# Substitutions in a minibinder against a DUF3291 protein

The binder covered a largely nonpolar surface where helices lie beside a stretch of β-sheet on the target, a DUF3291 domain-containing protein from Alphaproteobacteria. The first of the 65-residue binder's three helices supplied most of the contact. Nothing was measured experimentally; all structures and binding outcomes were computed.

Target sequence: MPIISVTRFKPRSLLQLPSFAFHASRAIDQIRRAEGWIDGAVKRDADHAFWTMTVWKDEESMLAYVSGGAHGAAMPRLADMAVEASVVRWSTDSPVLPAWSEAVKRMRTAGRPSRLRRPGPDHVALAYPNASEVFGMRL

Starting binder: HFFFPFFHYFRLILKKAGGNKKLRRKLLRALVLGNPDAMDEDVEMTPEEKAVLEEMEKAIEAAEQ

Here is the predicted structure of the unmutated complex.
């Protein structure tokens, strides 16, 4: 059954993005095994956080990617770079990206904060303002 | 279980570019702006956004060594 995964990620500053790019480049070999990825989109909200959504053909494909060695090795660094991070996932009958309004609603109602090393004050309560509509990028 | 799909999305951008630096810059630019039109049109970047994009490209090149 297709799985949708949505994250909201607020870096400490935009200056954290080069570090993400470095670590992602070092971990690129894991991408060759990202079978079952169907679609994805990213946007920024008015609070300058990044919203990412990905669609996978099944949970097994998503978990196989997530549990890969390069991804696991990057996790402590990722937890150190963010002031807010949350995730929500759900199964769907159709392997298509949801509307951003649906993704935001699901994060507000069922999202869970990720474990961070130095969380900001709004992280645990998911107390970010409702995102204004911003443009997203599809791959 | 904590998952950062944003990191996965970054890795997909790099895979899609496949070493094509021009395509990579376009994809990274669109990510920084959060705007899909940025791939097909000249959308103006703030000085901060432009500096971040440049530093991202430097970081990727350093990691490839």
């Amino acid at each position: 059954m297709p799985i949708i995964s949505v994250t909201r990620f607020k870096p400490r500053s935009l200056l954290q993005l080069p570090s993400f790019a470095f670590h992602a480049s070092r971990a690129i070999d894991q991408i060759r095994r990202a079978e079952g990825w169907i679609d994805g989109a990213v946007k920024r909200d008015a609070d300058h956080a990044f919203w990412t959504m990905t669609v996978w053909k099944d949970e097994e494909s998503m978990l196989a990617y997530v549990s890969g060695g390069a991804h696991g090795a990057a996790m402590p660094r990722l937890a150190d770079m963010a002031v807010e991070a949350s995730v929500v996932r759900w199964s769907t009958d159709s392997p298509v990206l949801p509307a951003w309004s649906e993704a935001v609603k699901r994060m507000r109602t069922a999202g869970r904060p990720s474990r961070l090393r130095r969380p900001g004050p709004d992280h645990v309560a998911l107390a970010y303002p409702n995102a204004s509509e911003v443009f997203g990028m599809r791959l | 279980h904590f998952f950062f799909p944003f990191f996965h999305y970054f890795r997909l951008i790099l895979k899609k570019a496949g070493g094509n630096k021009k395509l990579r810059r376009k994809l990274l630019r669109a990510l920084v702006l959060g705007n899909p039109d940025a791939m097909d049109e000249d959308v103006e970047m703030t000085p901060e956004e432009k500096a971040v994009l440049e530093e991202m490209e430097k970081a990727i090149e350093a990691a490839e060594q």

Each step was compared with the parent sequence, the best design up to then. All substitutions were in the binder.

## Step 1: G34→I + A63→E

Against the parent sequence, the predicted outcome for G34→I + A63→E was a large loss. Binder loop residue G34 had made a backbone hydrogen bond with target G136, while A63, in the third helix, had met target F22 and R26. The variant could not be placed reliably, so crowding by either larger side chain remained conjecture.

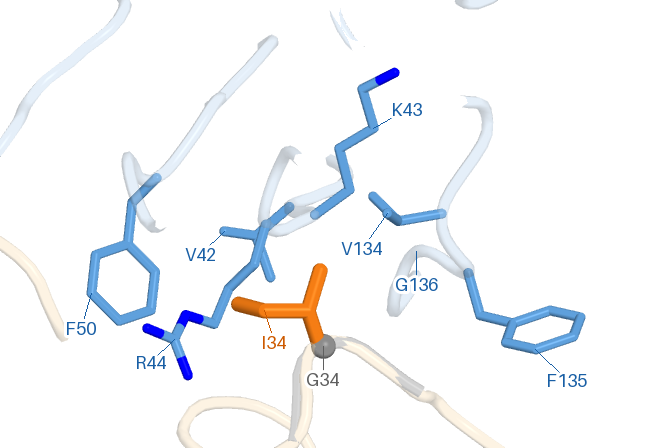
G34→I overlaid on the parent's pose near target V134, F135 and G136, with the old residue gray, the new orange and the target blue. Here and below, any dashes link polar atoms that lie close in one sampled model; some don't hold up in repeat predictions, and the text doesn't count them.

## Step 2: F10→L + A59→N

Predicted binding for F10→L + A59→N seemed weaker than for the parent. F10 had rested on target F20, A21 and A24, and A59 on target P18 and F22. No dependable complex emerged, but losing an aromatic ring or adding a polar amide could each suit these nonpolar patches poorly.

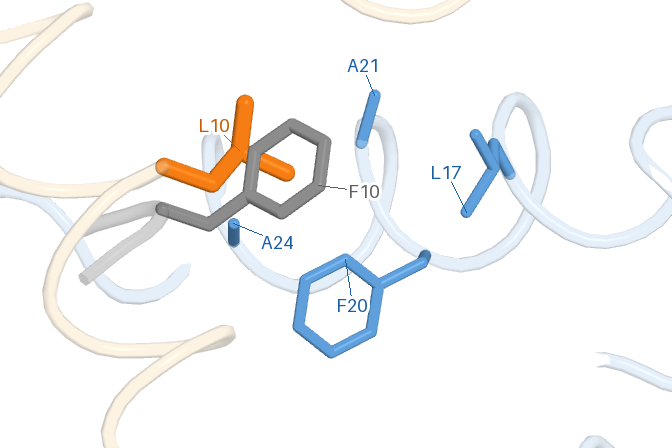
F10→L beside target L17, F20, A21 and A24.

## Step 3: L14→A + E48→I

L14→A + E48→I was expected to make the binder hold the target less well. Binder L14 had covered target A24 and S25, whereas E48 had no persistent partner. Lost nonpolar coverage was a plausible cause, though the variant's position was unresolved.

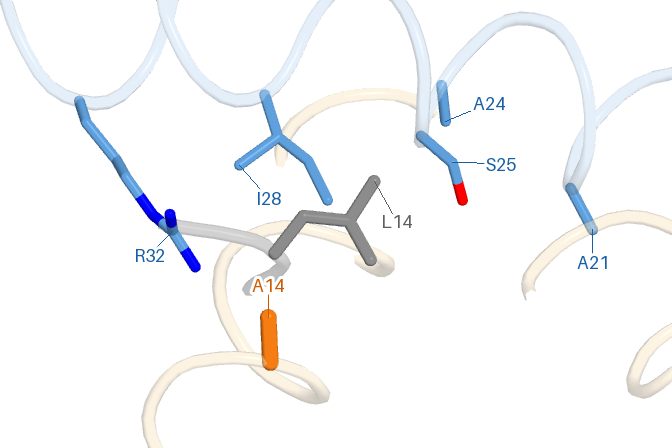
L14→A near target A24, S25 and I28.

## Step 4: P5→Q + E55→D + A62→I

The P5→Q + E55→D + A62→I change seemed to hurt predicted binding. P5 had touched target T7, E55 had met target P18, and A62 had grazed target F22. Proline may have steadied the start of the first helix, but without a trustworthy complex no substitution could be singled out.

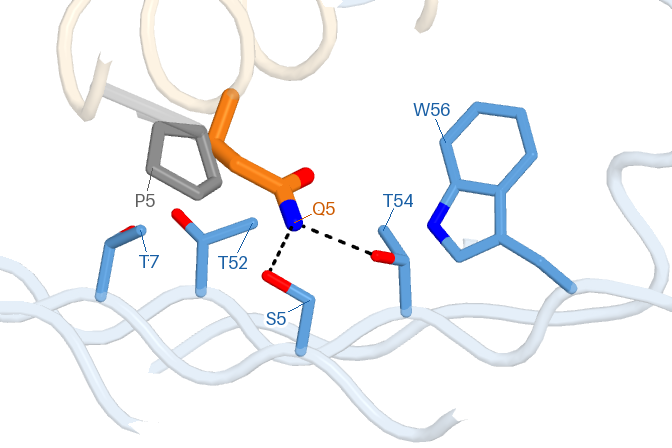
P5→Q near target S5, T7 and T52.

## Step 5: M56→W + A59→L

M56→W + A59→L gave a large computed loss relative to the parent. M56 had fitted against target L17, P18 and A21, with A59 alongside on target P18 and F22. The binding geometry became uncertain; enlarging both residues may have held the third helix away from the target.

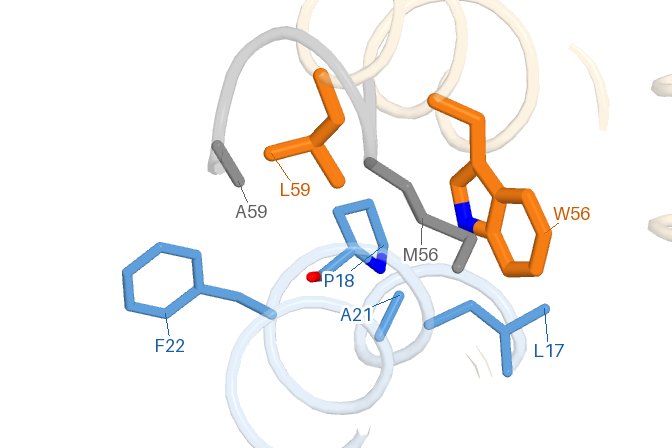
M56→W + A59→L facing target L17, P18, A21 and F22.

## Step 6: F10→E + L31→F + A59→G

Modelled binding for F10→E + L31→F + A59→G fell far below the parent's, and no credible arrangement was found. Glutamate put charge where F10 had met target F20, phenylalanine added bulk where second-helix L31 had met target V42 and M137, and glycine could have loosened the third helix. Any might have contributed.

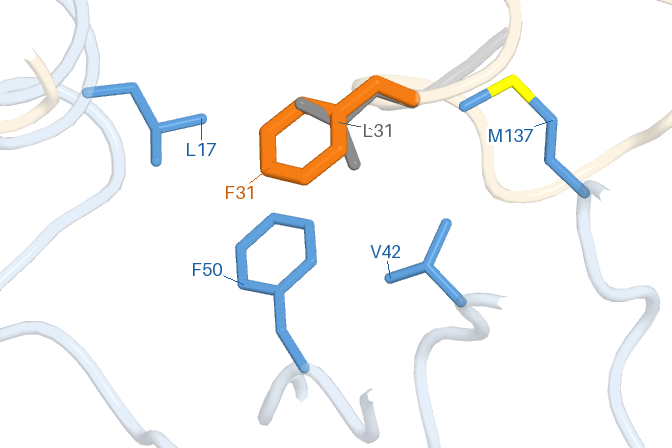
L31→F overlaid on the parent's pose near target V42, F50 and M137.

## Step 7: R11→V + G34→P

With R11→V + G34→P, the binder was predicted to bind about as well as before, and the parent was kept. Valine lost R11's hydrogen bonds to target Y65 and the A27 backbone but lay against target A24, I28 and I31. Proline gave up the bond to target G136 and only brushed target H48. These bonds therefore appeared dispensable here, perhaps offset by new nonpolar contact.

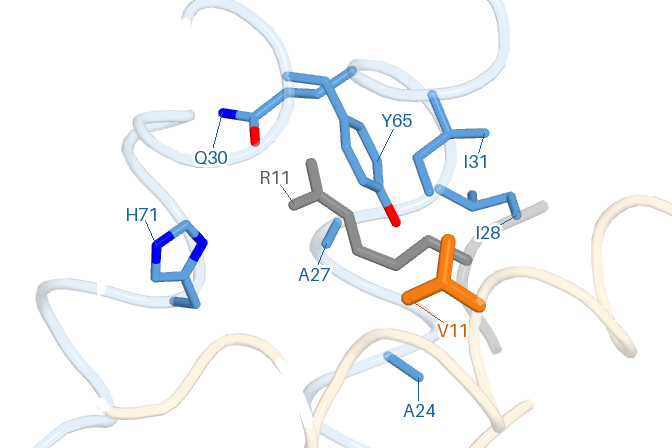
R11→V among target A24, A27, I28, I31 and Y65.

## Step 8: L31→K + A63→F

The L31→K + A63→F change seemed to hurt badly in the prediction, which left the binder's placement unsettled. Lysine brought charge to a position facing nonpolar target V42 and M137. Phenylalanine may have been too large beside target F22 and R26, a reading that also fitted A63→E.

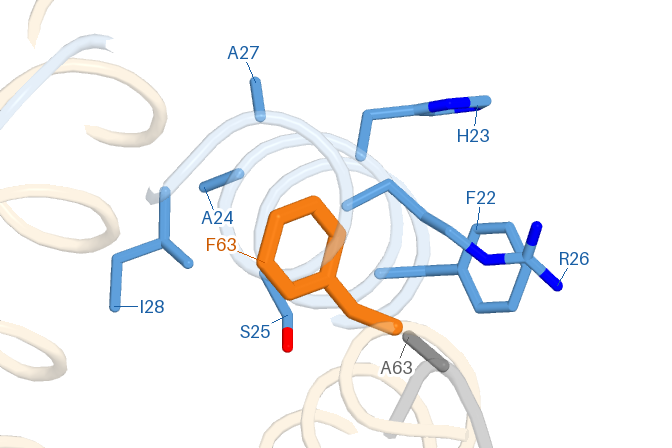
A63→F overlaid on the parent's pose near target F22, S25 and R26.

## Step 9: Y9→F + R11→T + I60→V

The computed outcome for Y9→F + R11→T + I60→V was a loss against the parent. Y9 had lain on the target's sheet around V42 and T52, R11 had bonded to target Y65, and I60 had touched target A21. All three side chains were trimmed, and with no reliable complex their effects could not be separated.

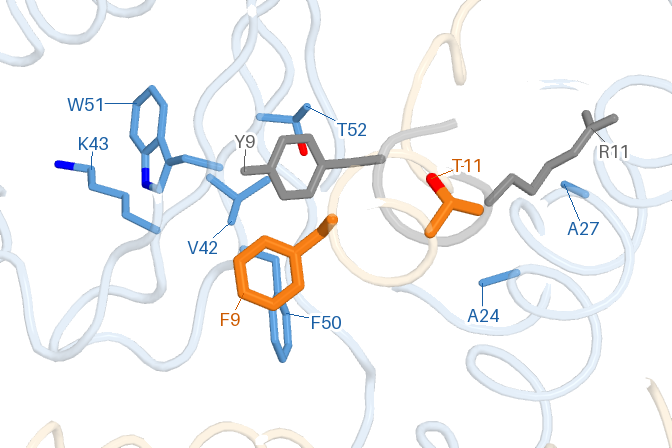
Y9→F + R11→T near target A24, A27, V42, F50 and T52.

## Step 10: F2→S + M56→R + I60→Q

Predicted binding for F2→S + M56→R + I60→Q was far weaker than the parent's. F2 had only skimmed target M75 and S114, whereas M56 and I60 had together covered target L17, P18 and A21. Making that pair polar seemed the likelier problem, although no firm pose was available to check.

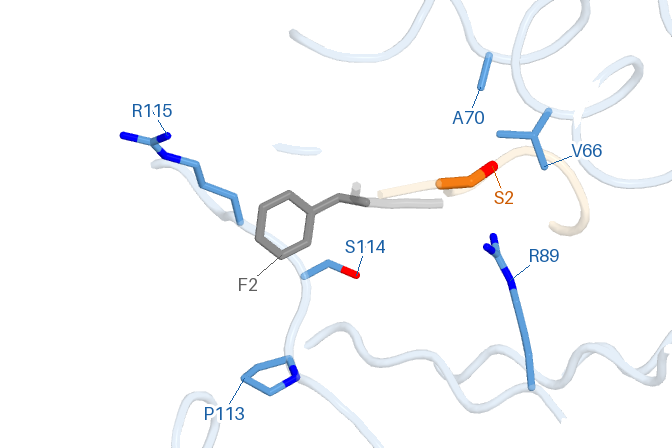
F2→S near target V66, P113 and S114.

## Step 11: F7→W + E49→D

F7→W + E49→D was modelled as making the binder bind less well. F7 had sat between target helices, touching residues including H23, A24, H71 and L78; E49 had no lasting contact. Tryptophan may have overfilled that space, but its placement was uncertain.

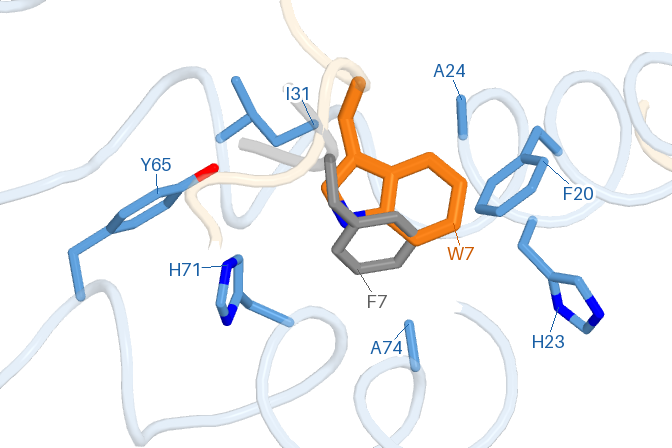
F7→W near target H23, A24, H71 and A74.

## Step 12: H8→Y + V32→Q

The H8→Y + V32→Q change seemed to hurt predicted binding severely. H8 had touched and hydrogen-bonded to target Y65, while V32 had lightly contacted target L17 and R44. The longer tyrosine may have spoiled histidine's geometry, though no convincing complex supported that inference.

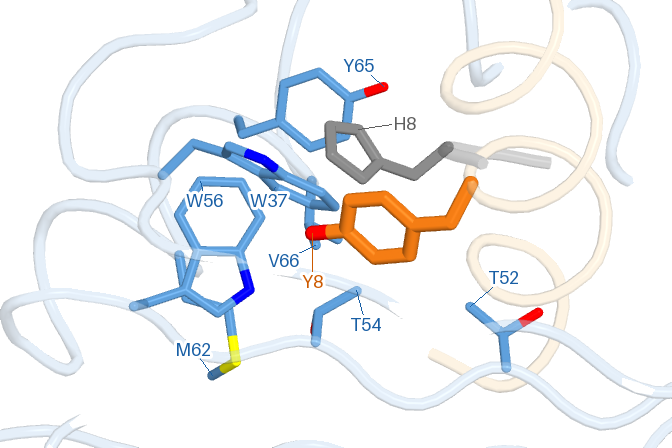
H8→Y near target T52, T54 and Y65.

## Step 13: F6→A + N35→R

For F6→A + N35→R, the predicted outcome was a gain, and this variant became the parent. Alanine kept F6's contacts with target F9 and F20 but not L17 or F50. R35 lost asparagine's contact with target F135 and found no stable replacement. Meanwhile, binder Y9 reached target K43 and W51, and binder L12 reached target V42. Removing the ring may have let the helix settle against the sheet, though neither substitution was tested alone.

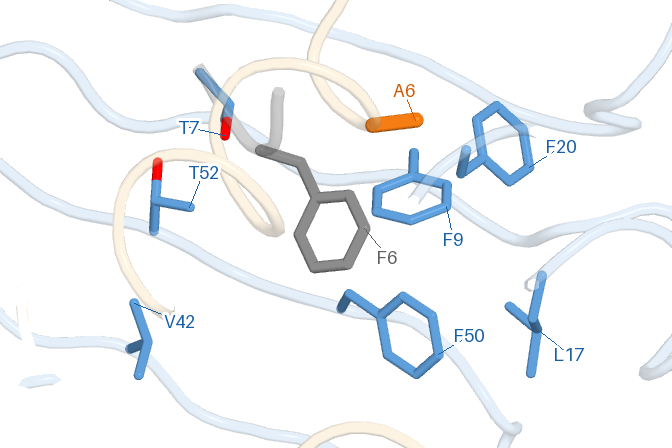
F6→A near target F9, L17, F20 and F50.

## Step 14: Y9→F + R11→V

Computed binding for Y9→F + R11→V seemed weaker than for the new parent. Phenylalanine retained tyrosine's partners, target V42, K43, F50, W51 and T52. Valine kept target A24 but exchanged Y65 for I31. Since R11→V had been tolerated in another background and both Y9→F variants lost, the missing hydroxyl was a suspect, but the contacts showed no role for it.

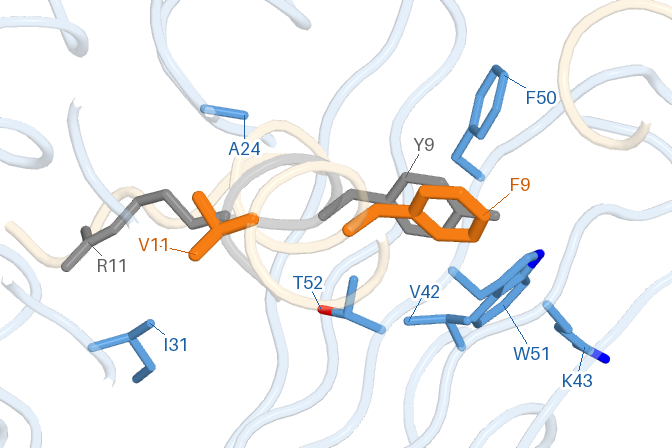
Y9→F + R11→V near target A24, I31, V42, F50 and T52.

## Step 15: R11→H + L31→A

R11→H + L31→A was predicted to make the binder bind better, and both were carried forward. In the parent, R11 had touched only target A24 and Y65. Histidine also reached target A27, I28, Q30 and I31, and hydrogen-bonded to Y65 and the A24 and A27 backbone. A31 gave up leucine's contacts with target V42 and F135 and made a backbone hydrogen bond to target R44. A compact polar ring apparently suited position 11, though the credit belonged to the pair.

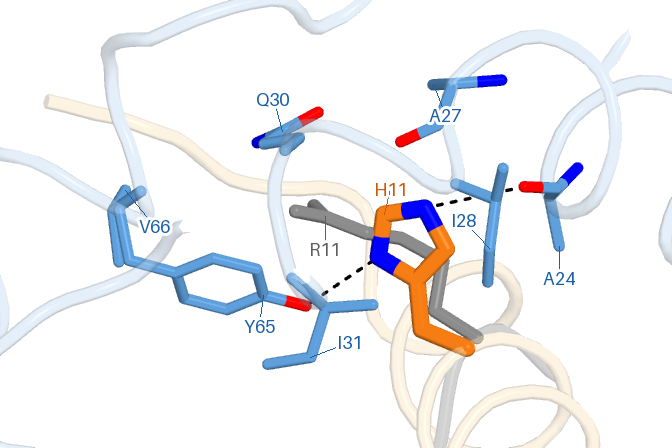
R11→H among target A24, A27, Q30, I31 and Y65.

## Step 16: F7→V + A51→K + E55→M

The F7→V + A51→K + E55→M change seemed to help predicted binding, and was kept. Valine preserved F7's contacts with target H23, A24 and L78, and methionine preserved E55's with target P18. Position 51 remained without a regular partner. Binder H8 switched its hydrogen bond from target T52 to Y65. The contacts did not clearly explain the gain, although methionine plausibly suited a nonpolar proline better than glutamate had.

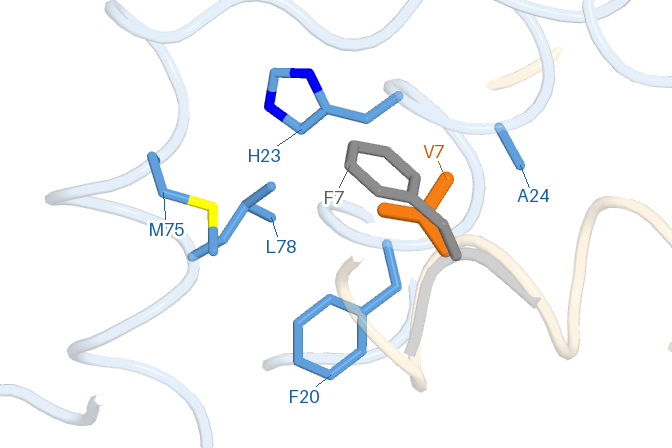
F7→V near target F20, H23, A24 and L78.

## The resulting design

The best design overall carried F6→A + F7→V + R11→H + L31→A + N35→R + A51→K + E55→M. Its predicted binding was far better than the starting binder's, and its interface was modelled with confidence.

Final binder: HFFFPAVHYFHLILKKAGGNKKLRRKLLRAAVLGRPDAMDEDVEMTPEEKKVLEMMEKAIEAAEQ

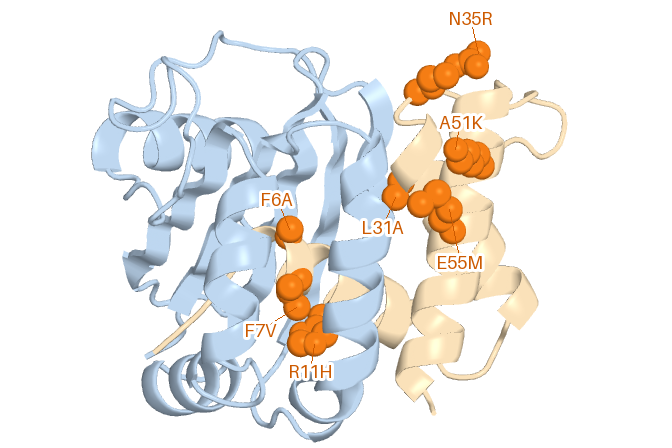
The whole final complex, with the target pale blue, the binder pale orange and the substituted side chains as orange spheres.

## What the predictions favored on this target

Because substitutions came in groups, preferences at single positions remained inferences. The binder's first helix carried the interface. The predictions favored small nonpolar residues at 6 and 7, facing target F9, F20, A24 and L78, and hydrogen-bonding histidines at 8 and 11, around target Y65. They favored keeping tyrosine at 9 on the sheet, phenylalanine at 10 against target F20, and leucine at 14 against target A24 and S25.

Elsewhere, they favored alanine at binder position 31 near target R44, methionines at 55 and 56 over target P18, isoleucine at 60 against target A21, and alanines at 59 and 63 beside target F22.

The changes to avoid, judging from the predicted losses, were extra bulk at binder positions 7, 8, 31, 56, 59 and 63, charge at 10, 31 and 56, and trimming of the side chains at 9, 10 and 14.